Engineer: How does a nanobody grip a surface that mixes acidic side chains with exposed hydrophobic ones? Our target is a DUF4313 domain-containing protein from Mammaliicoccus sciuri.

Target sequence: MKVNYNNKTLKIDVELYLTGTTGIIAYDEDGEVYGQLTTNTVVPMLEEWITVDTNNYPSVDKALIEAGIIEQEPITYVHSGFCSYPMYSLTDEVCSIALESSE

Starting nanobody: DVQLQESGGGLVQAGGSLRLSCAASGSVDDFRRMGWWRQAPGKEREFVARISKDGTTDLADSVKGRFTISIDSAENTLALQMNRLKPEDTAVYYCFARYRGYYWGQGTQVTVSS

Modelled complex:
């Protein structure tokens, strides 16, 4: 999957972690790790609910929406310290890919 | 697309009970997940309860033991039974459903007076 962010084309990997949460890892076109675009959350009871790290990656949620990775409206906001992180649902297509990769 | 309509909200005294219903335009048995979120004035939307297609349920810690979520296939509705209500339960309650997309109702007001 590809996302345009900060004048870069990033390759996106959606992974289910051992904790039962889902993460989004971004890679440069050179294959080097750009960063983790998601934060760990306390609320996720489904693999499809993710919290986007808009603190370290400003407006990356908008880029993920534009790429069809997350649904357009945040479900809620998760507060941690003085930061607020939007929580989104993954799109149905991305949920299917994440579940298949767990095989 | 899926349309969801909540009902059953209202004003109730603390310690009382309410039963919320959510009617769906599609068959409730076909949804991957259904559930409830709520939003109190000045607060972010908060998870309340979820039921999955296989019957598995999850409830927020703040409502465990007081709220029960269920599907009524005969009435084609999702229900939330709310017992021992507290003023802190005052909020707009939203029904959601996961099918191919994510669908929301318009909300129903629950007000718990002390």
């Amino acid at each position: 999957m590809k996302v345009n962010y900060n004048n870069k084309t990033l390759k996106i990997d959606v992974e289910l972690y051992l904790t039962g949460t889902t993460g989004i890892i971004a890679y440069d076109e050179d294959g080097e790790v750009y960063g983790q675009l998601t934060t760990n959350t306390v609320v996720p009871m489904l693999e499809e609910w993710i919290t986007v790290d808009t603190n370290n990656y400003p407006s990356v949620d908008k880029a993920l929406i534009e790429a069809g990775i997350i649904e357009q409206e945040p479900i809620t906001y998760v507060h941690s310290g003085f930061c607020s992180y939007p929580m989104y649902s993954l799109t149905d297509e991305v949920c299917s890919i994440a579940l298949e990769s767990s095989e | 697309d899926v349309q969801l309509q909540e009902s059953g909200g209202g004003l109730v005294q603390a310690g009382g009970s309410l039963r919320l219903s959510c009617a769906a335009s599609g068959s409730v048995d076909d949804f991957r997940r259904m559930g409830w979120w709520r939003q109190a004035p000045g607060k972010e939307r908060e998870f309340v309860a979820r039921i999955s297609k296989d019957g598995t349920t999850d409830l927020a810690d703040s409502v465990k033991g007081r709220f029960t979520i269920s599907i009524d296939s005969a009435e084609n509705t999702l229900a939330l039974q709310m017992n021992r209500l507290k003023p802190e339960d005052t909020a707009v309650y939203y029904c959601f459903a996961r099918y191919r997309g994510y669908y929301w109702g318009q909300g129903t007001q629950v007000t718990v007076s002390s």

Analyst: It has to cover the nonpolar patches without leaving buried charges unpartnered. All structures and binding changes here are computed, not measured. Numbering is sequential along each chain, not an antibody scheme.

Initially, the binder's Trp37, Phe47, Phe96 and Tyr102 lie against the target's Trp49, while the binder's Arg32, Arg33 and Arg98 pair with acidic residues.

Engineer: Is R50M/F96L a worse binder than the starting design, our baseline?

Analyst: Yes, it is predicted to bind worse, with no reliable placement on the target. In CDR2, Arg50 hydrogen-bonds to the backbone of the target's Met45, which methionine's side chain cannot do. In CDR3, leucine offers the target's Trp49 less surface than Phe96 does. Either substitution could be responsible.

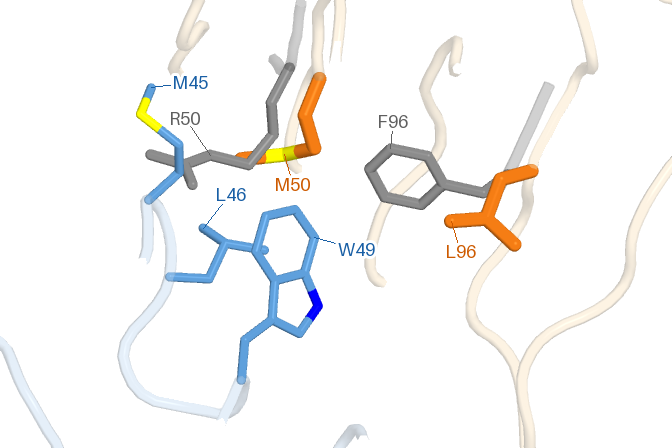
R50M/F96L near the target's Met45, Leu46 and Trp49, with old side chains gray, new ones orange and target residues blue. Dashes in these pictures mark polar contacts in a single prediction; the text goes by what most predictions agree on, which may be fewer bonds.

Engineer: Is R32K/G101Y likely to gain or lose affinity?

Analyst: Likely to lose it, and the pose is uncertain. Lysine keeps the charge of CDR1's Arg32 but may not reproduce its salt bridge to the target's Asp92. Tyrosine adds bulk where CDR3's Gly101 grazes the target's Glu71.

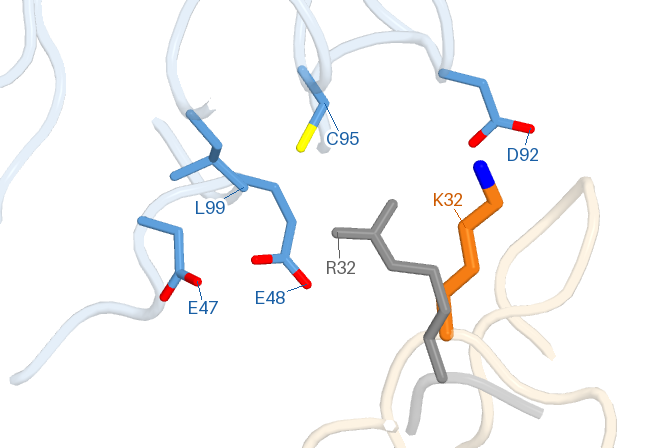
R32K with the target's Glu47, Glu48 and Asp92.

Engineer: Does R50F/Y102D hold on more tightly?

Analyst: In the prediction, yes, so it becomes the baseline. Phe50 keeps contact with the target's Leu46 but gives up the backbone hydrogen bond. CDR3's Asp102 trades tyrosine's contacts with the target's Trp49 for a hydrogen bond to Ser89 on a target strand. Other contacts disappear too, including Phe96's packing, so the gain has no obvious explanation.

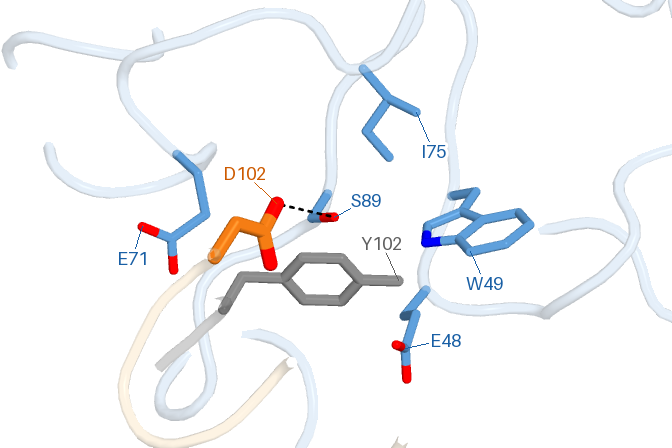
Y102D with the target's Trp49, Ile75 and Ser89.

Engineer: Does G101K/D102L bind worse than this baseline?

Analyst: Yes, according to the prediction. Lys101 rests against the target's Asp92 without a salt bridge, and Leu102 cannot hydrogen-bond to the target's Ser89. That loss may matter, though contacts also shift elsewhere.

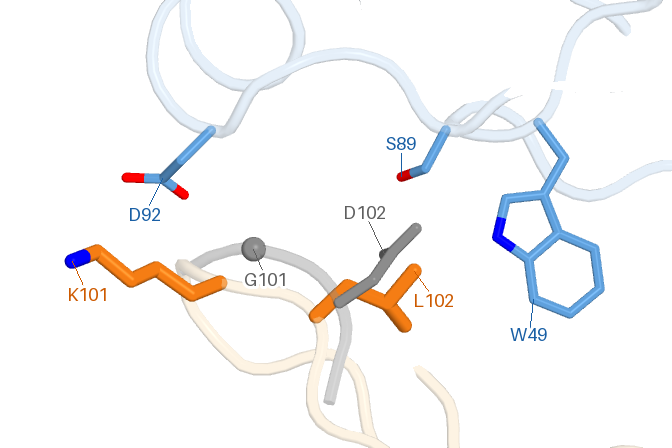
G101K/D102L near the target's Trp49, Ser89 and Asp92, with the old binder laid onto the new pose.

Engineer: How do you assess affinity for D58V/R98Y?

Analyst: It is likely to fall sharply, and no dependable pose emerges. CDR2's Asp58 only brushes the target's Met45, but CDR3's Arg98 forms salt bridges with the target's Glu48, Glu71 and Asp92. A neutral tyrosine may fit that acidic cluster poorly.

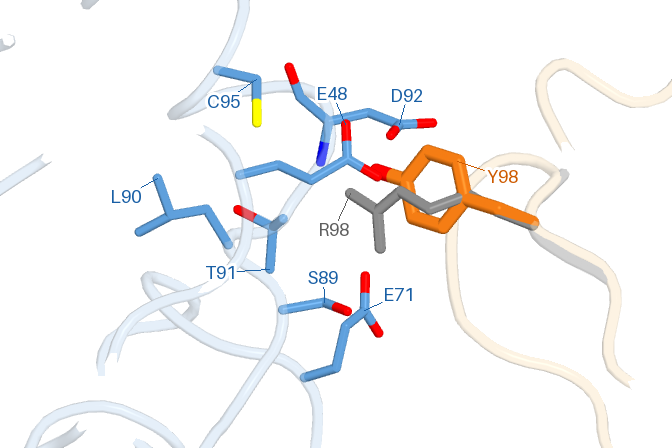
R98Y near the target's Glu48, Glu71 and Asp92, laid onto the earlier design's pose.

Engineer: Does R33V/D102N tighten the grip?

Analyst: Seemingly not; the predicted grip loosens greatly and placement is unclear. CDR1's Arg33 lies against the target's Leu46 and pairs with its Glu48, and valine has neither the reach nor the charge. Asn102 could still hydrogen-bond, so I suspect position 33, without proof.

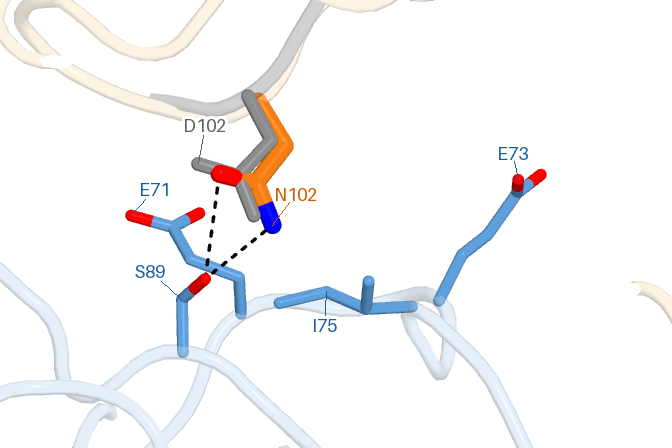
D102N with the target's Ile75 and Ser89.

Engineer: Is R32Q/D102L a weaker binder?

Analyst: Yes, it is modelled as weaker. In this baseline Arg32 pairs with the target's Glu48, whereas Gln32 finds no lasting partner. Leu102 merely skims the target's Ser89, and the binder's Arg98 loses its bridge to the target's Glu71. These polar losses plausibly add up.

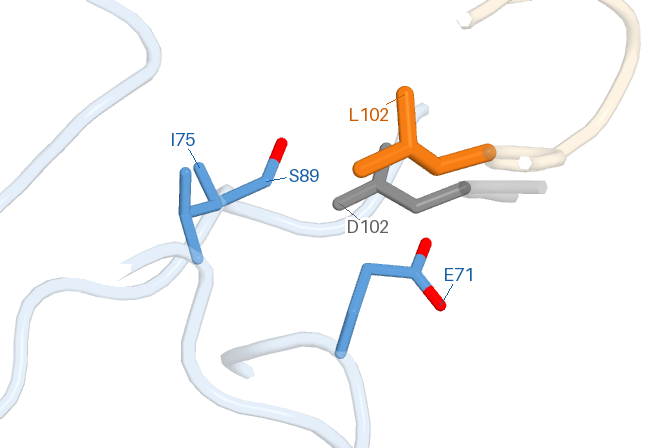
D102L with the target's Glu71, Ile75 and Ser89.

Engineer: Should R100K/D102G gain or lose affinity?

Analyst: It is expected to lose a great deal, with no trustworthy pose. CDR3's Arg100 has only glancing contact with the target's Asp92, and lysine keeps its charge. Gly102 removes the side chain bonding to the target's Ser89 and may make the loop floppier.

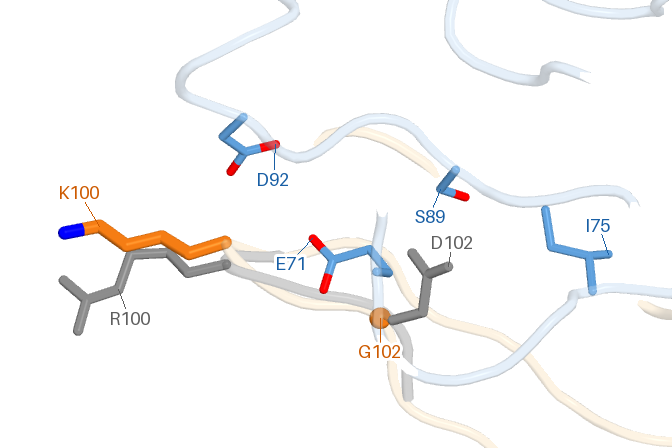
R100K/D102G near the target's Ser89 and Asp92, laid onto the earlier design's pose.

Engineer: Does D58W/R100Y hold the target more firmly?

Analyst: Apparently not; the computed hold is far weaker and the pose unresolved. Asp58 and Arg100 hardly reach the target's Met45 and Asp92, respectively, so lost contacts explain little. The large rings may be hard to accommodate.

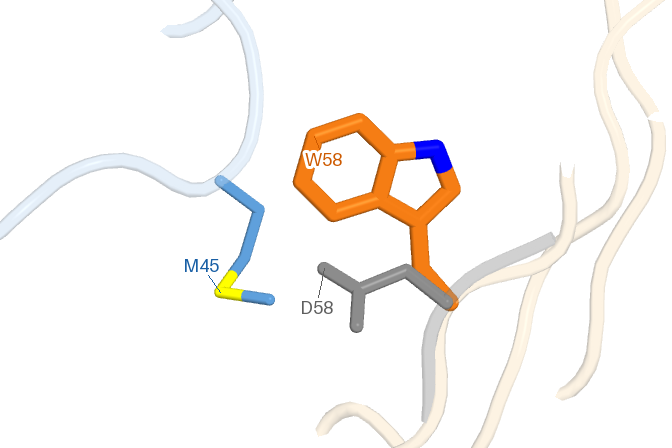
D58W near the target's Met45, laid onto the earlier design's pose.

Engineer: Is binding worse after F50R/D58R?

Analyst: Yes, far worse in the prediction, without a convincing pose. The variant replaces Phe50, which rests on the target's Leu46, and reverses the charge beside the target's Met45. The new arginines may repel each other within CDR2.

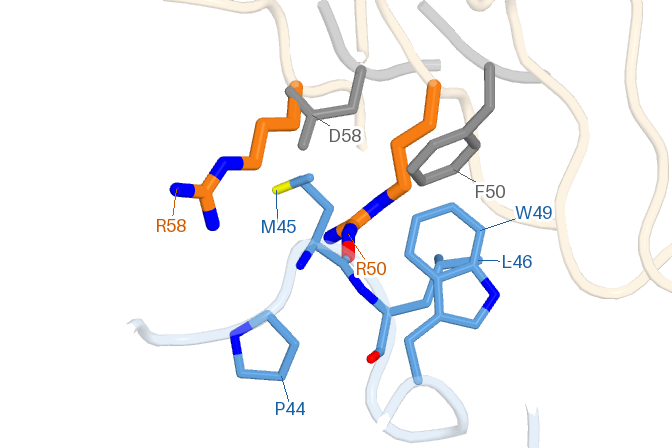
F50R/D58R with the target's Met45, Leu46 and Trp49.

Engineer: Which way does affinity go with R33F/R98H?

Analyst: Likely steeply down, and placement is again doubtful. Arg33 and Arg98 both pair with the target's Glu48, and Arg98 also reaches its Glu71 and Asp92. Removing both charges may be too costly, but that does not condemn either substitution alone.

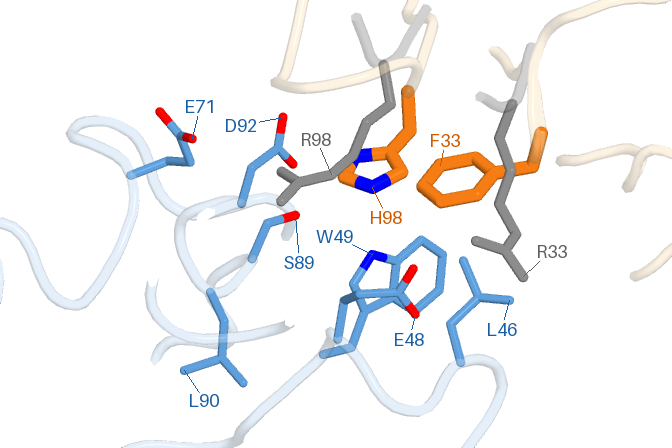
R33F/R98H with the target's Leu46, Glu48, Glu71 and Asp92.

Engineer: Does D58E/F96W cling more tightly?

Analyst: Seemingly yes, and the predicted gain makes it the baseline. The longer Glu58 settles against the target's Met45. Trp96 reaches the target's Trp49, which Phe96 no longer touches consistently, and the binder's Arg98 gains packing on the target's Glu71. Fuller surface coverage probably helps.

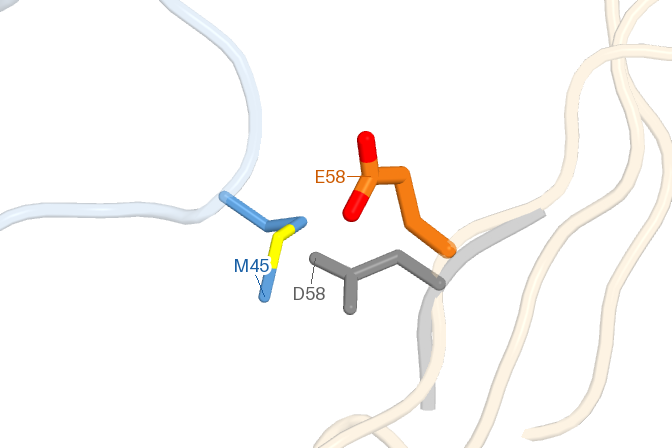
D58E with the target's Met45.

Engineer: Does F50R/R98H bind worse than that?

Analyst: No, it is predicted to bind far better and becomes the baseline. Arg50 exchanges phenylalanine's packing on the target's Met45 and Leu46 for salt bridges to Glu47 and Glu48 in the same loop, and it lies against the target's Trp49. His98 replaces arginine's salt bridges to the target's Glu71 and Asp92 with hydrogen bonds. Both substitutions appear earlier in poorer variants, so their value seems to depend on the residues around them.

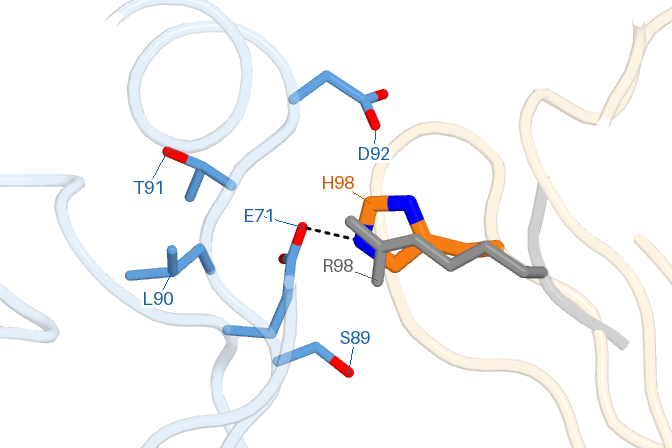
R98H with the target's Glu71 and Asp92.

Engineer: What is your assessment of S52D/R100Q?

Analyst: A large affinity loss is likely. CDR2's Ser52 has no regular partner, but Asp52 puts negative charge near the target's Glu47 and Glu48. Gln100 gains a backbone hydrogen bond to the target's Asp92 while shedding a positive charge. Poorer charge matching is a reasonable inference.

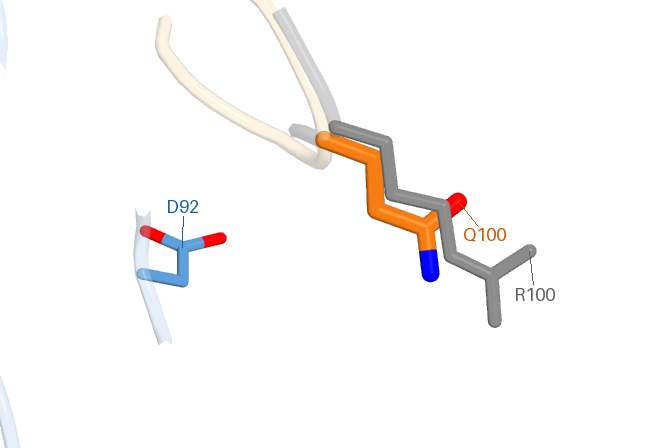
R100Q with the target's Asp92.

Engineer: Does R32M/D102K grip harder?

Analyst: Seemingly not; its modelled grip is much looser. Arg32 now lies against the target's helix at Asp92 and Cys95, bridging to the aspartate, while Met32 makes no stable contact. Lys102 gives up the hydrogen bond to the target's Ser89 and bridges to its Glu71 and Asp92, and the binder's His98 loses hold of Glu71. New salt bridges may simply displace useful contacts.

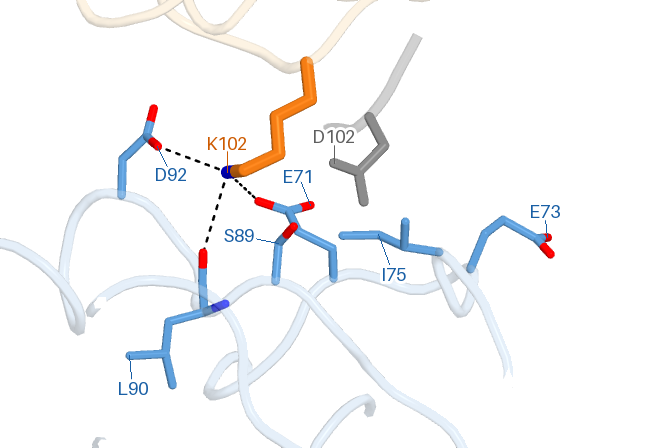
D102K with the target's Glu71, Ser89 and Asp92.

Engineer: Is R32Y/D102F a poorer binder than the baseline?

Analyst: Yes, it is predicted to be much poorer, and its position is uncertain. Tyr32 lacks the charge to pair with the target's Asp92. Phe102 might cover the target's Ile75, as Asp102 does, but cannot hydrogen-bond to its Ser89.

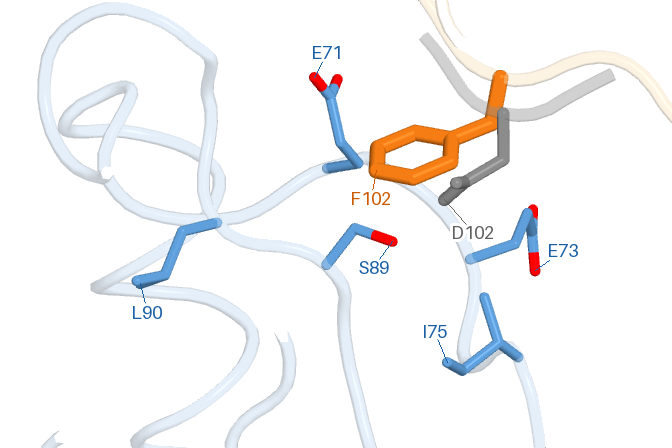
D102F near the target's Ile75 and Ser89, laid onto the earlier design's pose.

Engineer: Is E58D/R100H likely to gain or lose affinity?

Analyst: Likely neither; predicted affinity holds, and the baseline stays. Asp58 rests on the target's Leu46 just as Glu58 does. His100 makes a backbone hydrogen bond to the target's Asp92, which Arg100 only grazes. Both positions seem to have some latitude.

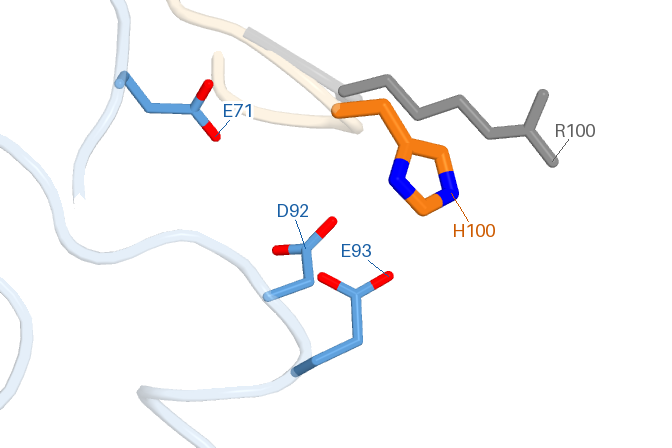
R100H with the target's Glu71, Asp92 and Glu93.

Engineer: Which design comes out best overall?

Analyst: The one carrying D58E/F96W/R98H/Y102D, with position 50 back to arginine. It has a confident modelled interface and is predicted to bind far better than the start.

Final sequence: DVQLQESGGGLVQAGGSLRLSCAASGSVDDFRRMGWWRQAPGKEREFVARISKDGTTELADSVKGRFTISIDSAENTLALQMNRLKPEDTAVYYCWAHYRGDYWGQGTQVTVSS

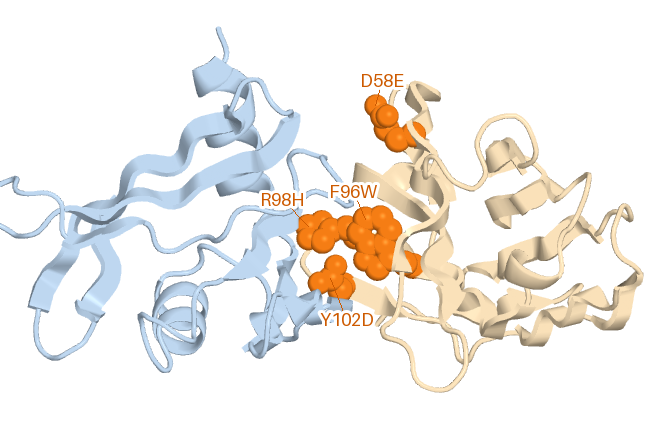
The final complex, target pale blue and binder pale orange, with side chains that differ from the start as orange spheres.

Engineer: So what does this target want from a binder?

Analyst: The predictions favor aromatic cover for the target's Trp49 and Ile75, supplied by the binder's Trp37, Phe47, Trp96 and Trp104. The framework's Glu44 and Arg45, never varied, hydrogen-bond to the target's His79 and Thr76.

They also favor arginines at binder positions 33 and 50 facing the target's Glu47 and Glu48, and at 32 facing its Asp92. In that setting, the binder's His98 suits the target's Glu71 and Asp92, Asp102 suits the target's Ser89, and position 58 accepts either acid.

They disfavor replacing the binder's Arg32, Arg33 or Asp102, adding bulk at 101, or putting an acid at 52 beside the target's glutamates. Since every substitution comes paired with another, these individual preferences remain inferences.